The target is a transposase from Streptomycetaceae, possibly a single domain of it.

Target sequence: MVPYRATVDVPHELVEHVSWLIYARRCERRSRWRKLGCFQQALLALVHLRKNETLPALAAGFGISAATAWRYVDETLEVLAAWAPSLHEALTGLGEGDHVIVDGTLIPIDRIAADEPYYSMKHRKHGMNVQVIARPDGTPLWFSRATPGRTHDLTAARAHGIVQACLTRQVLVLADRAYQGAGATVRTPYYRHREQPEPYQRFNRDHARLRAPGERAFALLKSWRLLRRARCSTRRIGTVVQAVHALLTCGYSG

Starting nanobody, numbered sequentially rather than by an antibody scheme: QVQLQESGGGLVQAGGSLRLSCAASGRTSIRSVAGWFRQAPGKEREFVATINLRVGPTYYTDSVKGRFTISRDNAKNTVYLQMNSLKPDDTAVYYCAAPASSYDSNDGNDIPVYWGQGTQVTVSS

Folding the sequences together gives this model.
């Protein structure tokens, strides 16, 4: 028997925190008979998220069936996702004079199934769009649910309510050209051309400088290896993103 | 060893408010998370709210969301539960709880939890 243990990548304090949330969930559900304790369930789920180890391999290491491992990971993701702030909660306290960085990222999907006949060979990749709102320093405030990777960034931002939520609060949104036409409080760079007036060139430089920290939010999200190449459903990907966002709010980063 | 002492319970009319306090004593403060649970007569203990003491995120069971607020004062080693718009269904003994900081949890057992003695909250109609 090879026991799993907390490591540098999955520190003991993080496992204890997630264990506490699972404990609360078990009290709500009156779950009395489990093959793993709360700590072992938390460790199972965190190792899956952080290292992208397969559930059959983890199941073997924990001495449970693959089906039980799926259920425990699913429950843990649900618990963690419920801890993540809603859009409204994430924007609390922001208003006029504040700005946020908004951008989208692709979560690559490597889902191979017999019923995947529409995989596009000409794109050579498949993924999901996730919108992010970050503070001026790049700290993530909020991540959206996943939408198909073909979804245009502005379309996704509108569908998730980001544009309206920031307008209501008079929060300035700094976004790239993919968000052109958003209106409201959204600012995008001017088109570049050879004879562009100096004030527009200065705006574009300042805009790029203020948006540069936003890359930190994507790096933090993707430090969780499950999100580098997802093998799960589109609904599950969104739940994983929300679970990781909740873990990031505990002050833990990969 | 941590000892948890609740206070602030009592009798209140529906629509009223109470603020519960949970003071930790002993050599070790509550370090990472704490929560409130409650148990009505004849029912199992249920989760109410939890807070991350380091960075502040909170979580509430659905039945109290929007009415109850959990907060902390780390300098006083105290966790609070502000209960507004109280309903008769909120009548219960309220317990403060925190996980024991145990490095033995790898044995697969449920996490050890420090519990307070409880404080009675009664909401009359």
């Amino acid at each position: 028997m090879v026991p799993y243990r907390a490591t540098v990548d999955v520190p003991h304090e993080l496992v204890e925190h997630v264990s506490w949330l699972i404990y609360a969930r078990r009290c709500e559900r009156r779950s009395r008979w489990r093959k793993l304790g709360c700590f072992q369930q938390a460790l199972l789920a965190l190792v899956h998220l952080r290292k992208n180890e397969t559930l059959p391999a983890l199941a073997a290491g924990f001495g449970i069936s693959a089906a039980t491992a799926w259920r425990y990971v699913d429950e843990t993701l649900e618990v963690l996702a419920a801890w993540a702030p809603s859009l409204h909660e994430a924007l609390t306290g922001l208003g006029e004079g504040d700005h946020v960085i908004v951008d989208g990222t692709l979560i690559p999907i490597d889902r191979i199934a017999a019923d995947e006949p529409y995989y596009s060979m000409k794109h050579r990749k498949h993924g999901m769009n996730v919108q992010v709102i970050a503070r001026p320093d790049g700290t993530p405030l909020w991540f959206s649910r996943a939408t198909p990777g073909r979804t245009h960034d502005l379309t996704a931002a509108r569908a998730h309510g980001i544009v309206q939520a920031c307008l209501t609060r008079q929060v300035l949104v700094l976004a790239d050209r993919a968000y052109q036409g958003a209106g409201a409080t959204v600012r995008t760079p001017y088109y570049r051309h050879r004879e562009q007036p100096e004030p527009y060139q200065r705006f574009n430089r300042d805009h790029a400088r203020l948006r540069a920290p936003g890359e930190r939010a994507f790096a933090l999200l993707k430090s969780w290896r499950l999100l580098r190449r997802a093998r799960c459903s589109t609904r599950r990907i969104g739940t994983v993103v929300q679970a990781v966002h909740a873990l990031l709010t505990c002050g833990y980063s990969g | 060893q941590v000892q948890l002492q609740e206070s602030g319970g009592g009798l209140v009319q529906a629509g009223g408010s109470l603020r519960l306090s949970c003071a930790a004593s002993g050599r070790t403060s509550i370090r990472s998370v704490a929560g409130w649970f409650r148990q009505a007569p004849g029912k199992e203990r249920e989760f109410v709210a939890t807070i991350n003491l380091r960075v502040g995120p909170t979580y509430y069971t659905d039945s109290v969301k929007g009415r109850f607020t959990i907060s902390r004062d780390n300098a006083k080693n105290t966790v609070y539960l502000q209960m507004n718009s109280l309903k008769p269904d909120d009548t219960a003994v309220y317990y403060c709880a925190a996980p024991a900081s145990s490095y033995d949890s790898n044995d697969g057992n449920d996490i050890p939890v420090y519990w307070g003695q409880g404080t009675q909250v009664t909401v009359s109609s």

Every structure and binding outcome here comes from computation, not from experiment.

## Mutant 1: R54G and I111K

The R54G/I111K mutant is compared with the starting nanobody, the initial working design, and its predicted binding is worse. In CDR2, Gly54 gives up the salt bridge from Arg54 to the target's Glu13. In CDR3, Ile111 lies against the target's Trp20 and Tyr23, while Lys111 keeps only Tyr23. The pose shifts, and the binder's Asp110 loses its salt bridge to target Arg26. A charged side chain probably suits this aromatic patch poorly, though either substitution could be responsible.

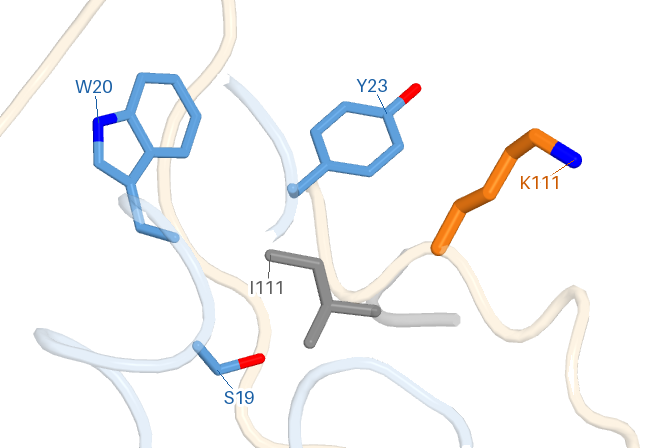
I111K beside target Ser19, Trp20 and Tyr23, with the old side chain gray, the new one orange and target residues blue. Here and below, any dashes link polar atoms that lie close in one sampled model; the text goes by what most predictions agree on, which may be fewer bonds.

## Mutant 2: A34P and S102F

Predicted binding after A34P and S102F is reduced. Position 34 in CDR1 only grazes the target's Trp20, as alanine or proline. In CDR3, Phe102 turns a marginal contact into packing against target Glu16 and Phe39. New polar contacts also form, but CDR2 loses packing against the target's His17, Ala82 and Cys250, which may outweigh the gains.

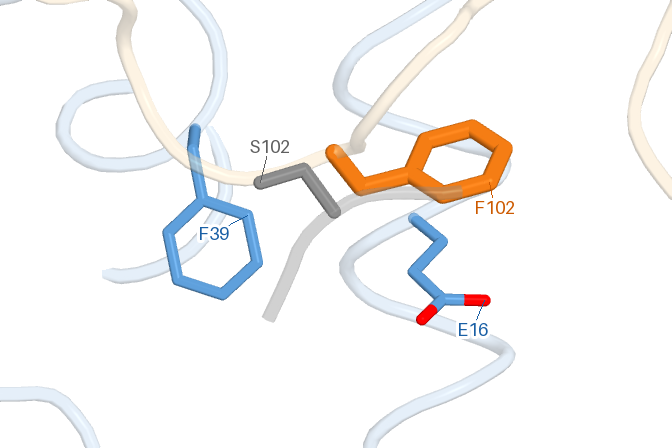
S102F near target Glu16 and Phe39, with the old binder laid onto the new pose.

## Mutant 3: N52H and P57R

With N52H and P57R, both in CDR2, the target is expected to be held more tightly. His52 keeps the asparagine's contact with target His17, adds packing on Cys250 and hydrogen-bonds to Tyr252. Where Pro57 simply rests on target Trp83, Arg57 also hydrogen-bonds to its backbone and reaches Pro85 and Cys250.

Both side chains plausibly help by pairing greater reach with a hydrogen-bonding group, although their shares cannot be separated. This mutant becomes the working design.

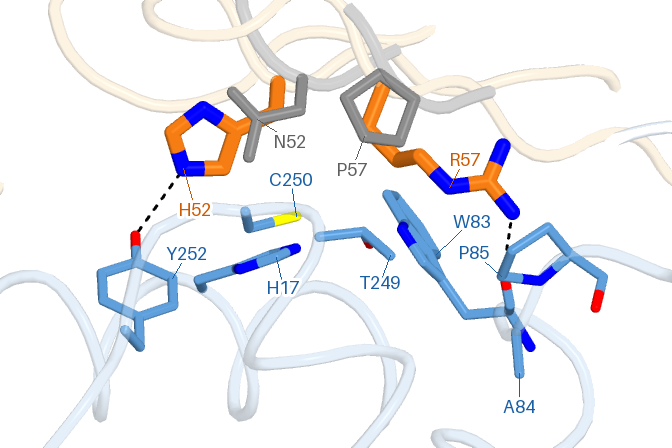
N52H and P57R among target His17, Trp83, Pro85, Cys250 and Tyr252.

## Mutant 4: Y103S and N106D

In the Y103S/N106D mutant, the modelled hold on the target is essentially unchanged. Ser103 loses the tyrosine's packing and backbone hydrogen bond with target His12. Asp106 brushes target Gln40, where the asparagine has no stable contact, and the binder's Asp104 settles against target Phe39. The His12 contacts of this CDR3 position appear dispensable, but neither substitution is kept.

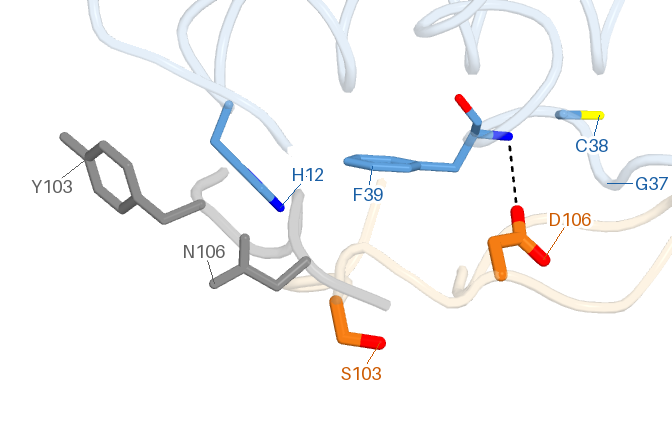
Y103S and N106D near target His12, Gly37, Cys38 and Phe39, with the old binder laid onto the new pose.

## Mutant 5: R57W and G108K

Set against the working design, R57W with G108K is predicted to bind worse. Trp57 lies against the target's His17, Thr249 and Cys250, abandoning the arginine's contacts with Trp83 and Pro85. The binder's His52 also loses its hydrogen bond to target Tyr252. In CDR3, Lys108 preserves the glycine's backbone hydrogen bond to target Gly37. The visible damage is thus in CDR2, suggesting that bulk cannot replace the arginine's hydrogen bond, though a cost from Lys108 remains possible.

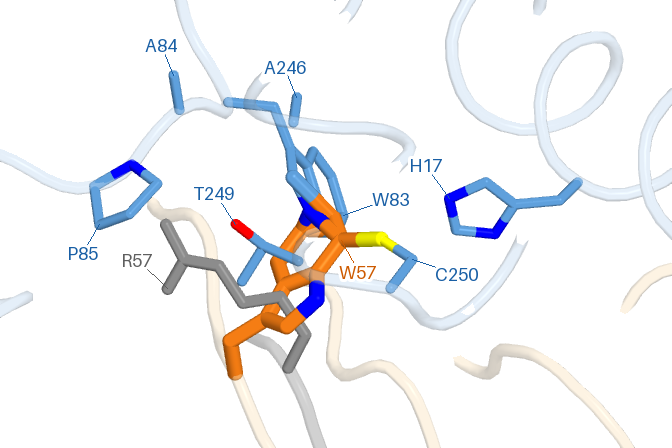
R57W among target His17, Trp83, Pro85, Thr249 and Cys250.

## Mutant 6: R54K and Y103S

Computed binding after R54K and Y103S stays about level. In the working design, Arg54 forms a salt bridge with target Glu13 and a hydrogen bond to the backbone of Cys250. Lys54 holds neither, and Ser103 again only skims target His12. Those particular bonds seem unnecessary, perhaps because lysine retains a positive charge near the glutamate. The working design stands.

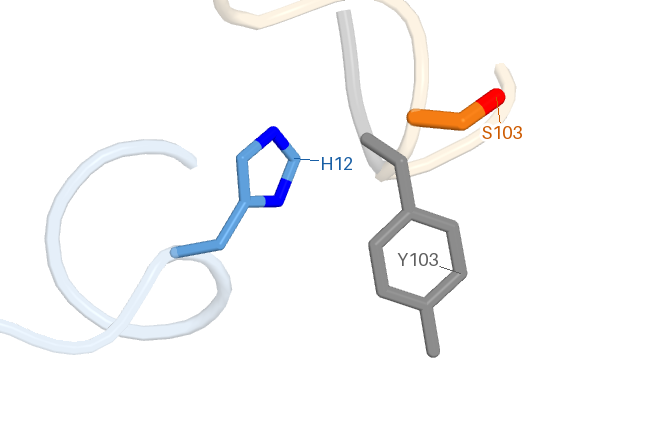
Y103S beside target His12.

## Mutant 7: A34E and D104Y

Should A34E and D104Y be adopted, the target is expected to be held about equally tightly. Glu34, like the alanine, is only in glancing contact with target Trp20, and position 104 in CDR3 makes no lasting contact with either side chain. The binder's Tyr103 loses its backbone hydrogen bond to target His12 without apparent cost. Both substitutions are set aside.

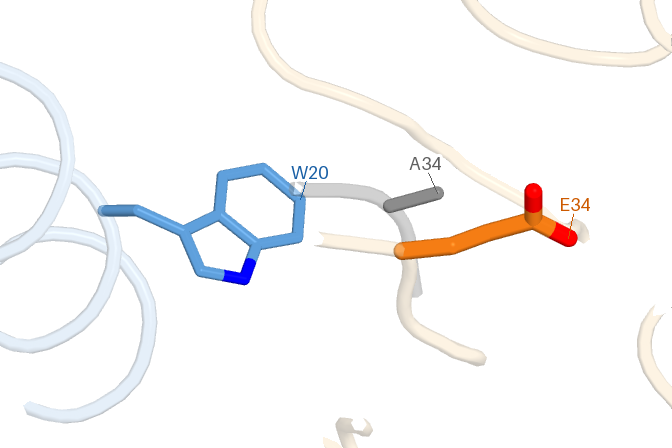
A34E beside target Trp20.

## Mutant 8: S105W and N109L

With S105W and N109L in CDR3, the predicted hold is much the same. Trp105 covers the target's Glu16, Ser19 and Phe39, where the serine has no steady partner. Leu109, like the asparagine, stays at the fringe near target Gly37. The binder's Ser102 gains a hydrogen bond to target Glu16 while its Tyr103 leaves His12, so the loop may merely be trading contacts. Nothing is carried forward.

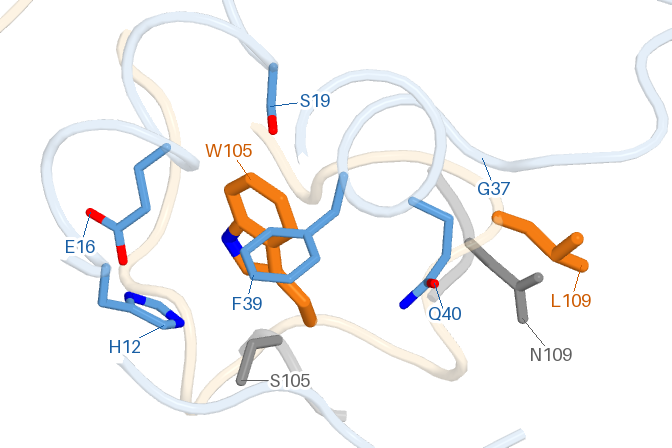
S105W and N109L near target His12, Glu16, Ser19, Gly37, Phe39 and Gln40.

## Mutant 9: Y59L and D110I

The Y59L/D110I mutant is judged equivalent to the working design in predicted binding. Leu59 in CDR2 keeps the tyrosine's packing on target Trp83 but not on Ala82. Asp110 only brushes the target in this comparison, as does the isoleucine replacing it. The binder's His52 loses its bond to target Tyr252 and gains packing on Trp83, which may compensate. The working design is retained.

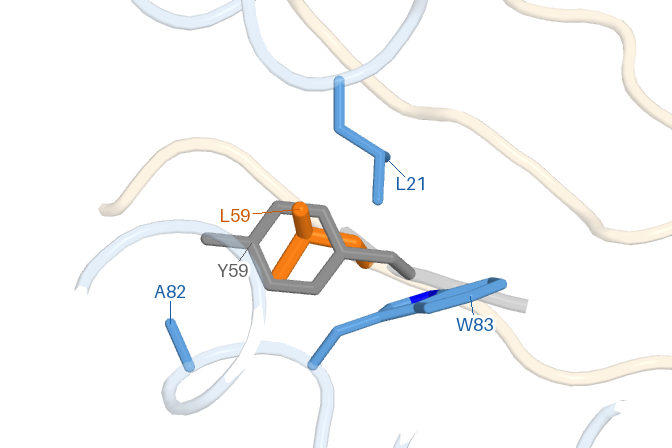
Y59L beside target Leu21, Ala82 and Trp83.

## Mutant 10: R54I and N109D

Predicted binding after R54I and N109D is sharply reduced. Ile54 loses the arginine's bonds to target Glu13 and Cys250, while Asp109 remains peripheral, near target Gly37. Lys54 loses the same bonds with no predicted penalty in mutant 6, so the contacts alone do not explain the drop. Charge might: this pair removes a positive charge near Glu13 and adds a negative one to an already acidic CDR3.

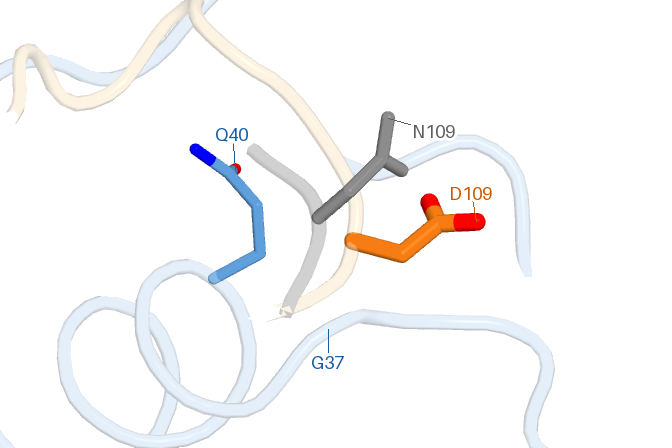
N109D near target Gly37 and Gln40.

## Mutant 11: V33D and N109G

With V33D and N109G, a tighter hold on the target is expected. In CDR1, Asp33 preserves the valine's packing against target His17 and Trp20 and adds a hydrogen bond to His17. Gly109 stays marginal, and the binder's Tyr103 stops packing on target His12.

A short carboxylate is a natural partner for histidine, making the new bond the likeliest explanation, although glycine could also relax CDR3. Both substitutions enter the working design.

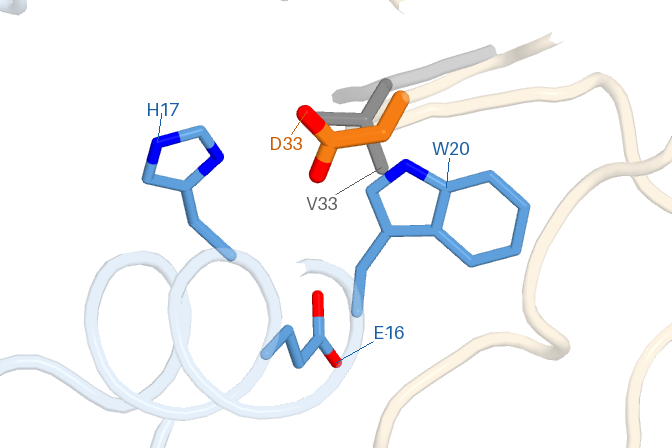
V33D beside target Glu16, His17 and Trp20.

## Mutant 12: R54K and D104Y

In the R54K/D104Y mutant, the computed hold is about unchanged. Lys54 again forfeits the arginine's bonds, keeping only a slight contact with target Glu13. Tyr104 now packs against target His12 and Glu16, and the binder's framework Glu44 gains a salt bridge to target Arg32. The result again fits a preference for positive charge at position 54, but the pair is not kept.

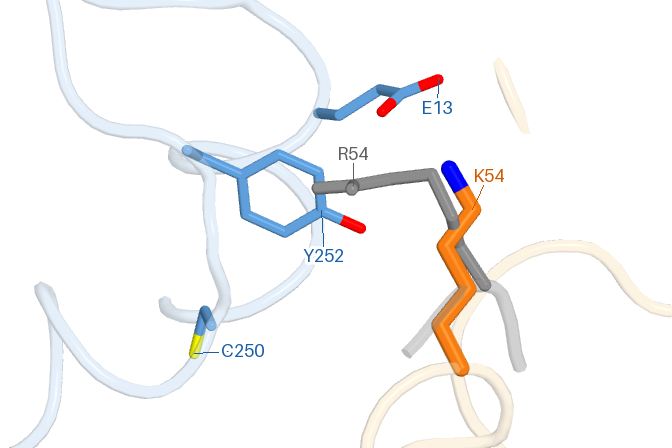
R54K near target Glu13, Cys250 and Tyr252.

## Mutant 13: D104Y and I111L

Compared with the working design, D104Y with I111L is predicted to bind about as well. Leu111 keeps the isoleucine's packing on target Ser19, Trp20 and Tyr23, exchanging Phe39 for Cys38, so a similar hydrophobic side chain seems to suffice. Tyr104 this time meets target Met1, Phe39 and Leu43, and its changing partners suggest it has no defined pocket. Neither substitution is adopted.

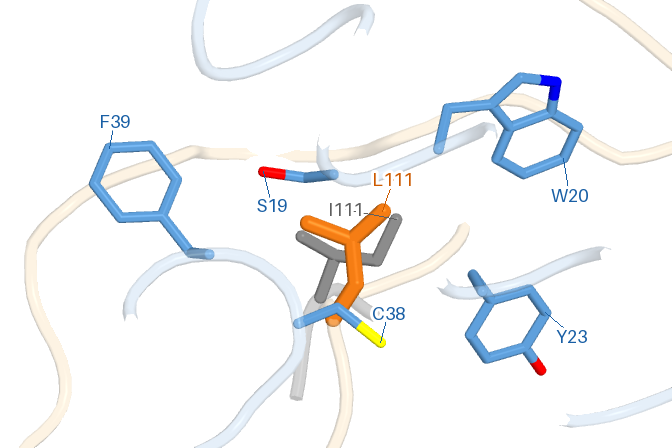
I111L against target Ser19, Trp20, Tyr23, Cys38 and Phe39.

## Mutant 14: S105Y and I111L

Modelled binding after S105Y and I111L shows no real change. Tyr105 packs on target Phe39, which the serine only grazes, while Leu111 retains Ser19 and Trp20 but loses Tyr23 and Phe39. The binder's Arg57 trades its contact with target Cys250 for packing on Pro85 and a salt bridge to Glu89. Gains and losses may cancel, and the working design stays.

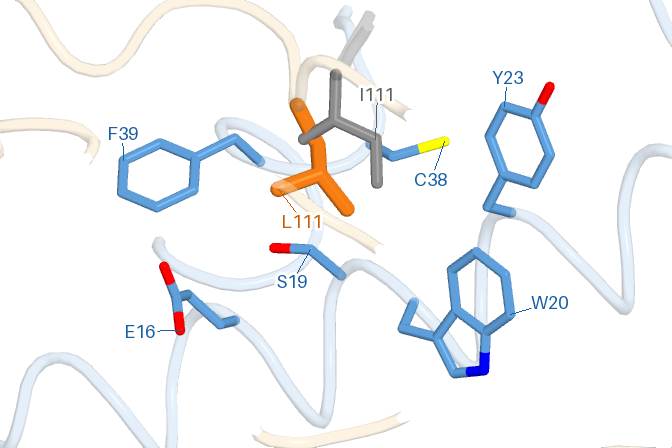
I111L near target Glu16, Ser19, Trp20, Tyr23, Cys38 and Phe39.

## The resulting design

The best design is mutant 11, carrying V33D, N52H, P57R and N109G. It is predicted to bind far better than the starting nanobody, with a confidently modelled interface.

Final sequence: QVQLQESGGGLVQAGGSLRLSCAASGRTSIRSDAGWFRQAPGKEREFVATIHLRVGRTYYTDSVKGRFTISRDNAKNTVYLQMNSLKPDDTAVYYCAAPASSYDSNDGGDIPVYWGQGTQVTVSS

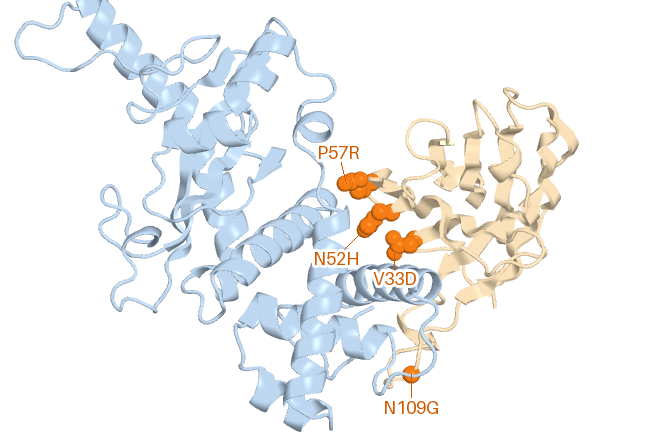
The final complex, with the target pale blue, the binder pale orange and side chains that differ from the start as orange spheres.

## What the target asks of a binder

The predictions favor hydrophobic cover for the target helix bearing Trp20 and Tyr23, supplied by the binder's Phe37, Phe47, Pro99, Ile111, Val113 and Trp115. Of these, only position 111 is varied: leucine is tolerated, while lysine appears in a poorer mutant.

Around that core, they favor side chains that both pack and hydrogen-bond: the binder's Asp33 to target His17, Thr50 to Trp20, His52 to Tyr252 and Arg57 to the Trp83 backbone. Binder position 54 appears to prefer a positive charge near target Glu13. In CDR3, Ser102 bonds to target His12 and Glu16, the Gly108 backbone to Gly37, and Asp110 to Arg26, although that salt bridge comes and goes.

The predictions argue against uncharged residues at binder position 54 and tryptophan at 57, and suggest caution with Pro34, Phe102, Lys108 and Asp109. Each is seen only alongside another substitution, so the blame is uncertain. Adding aromatic bulk at binder positions 104 and 105 can create contacts but brings no predicted gain.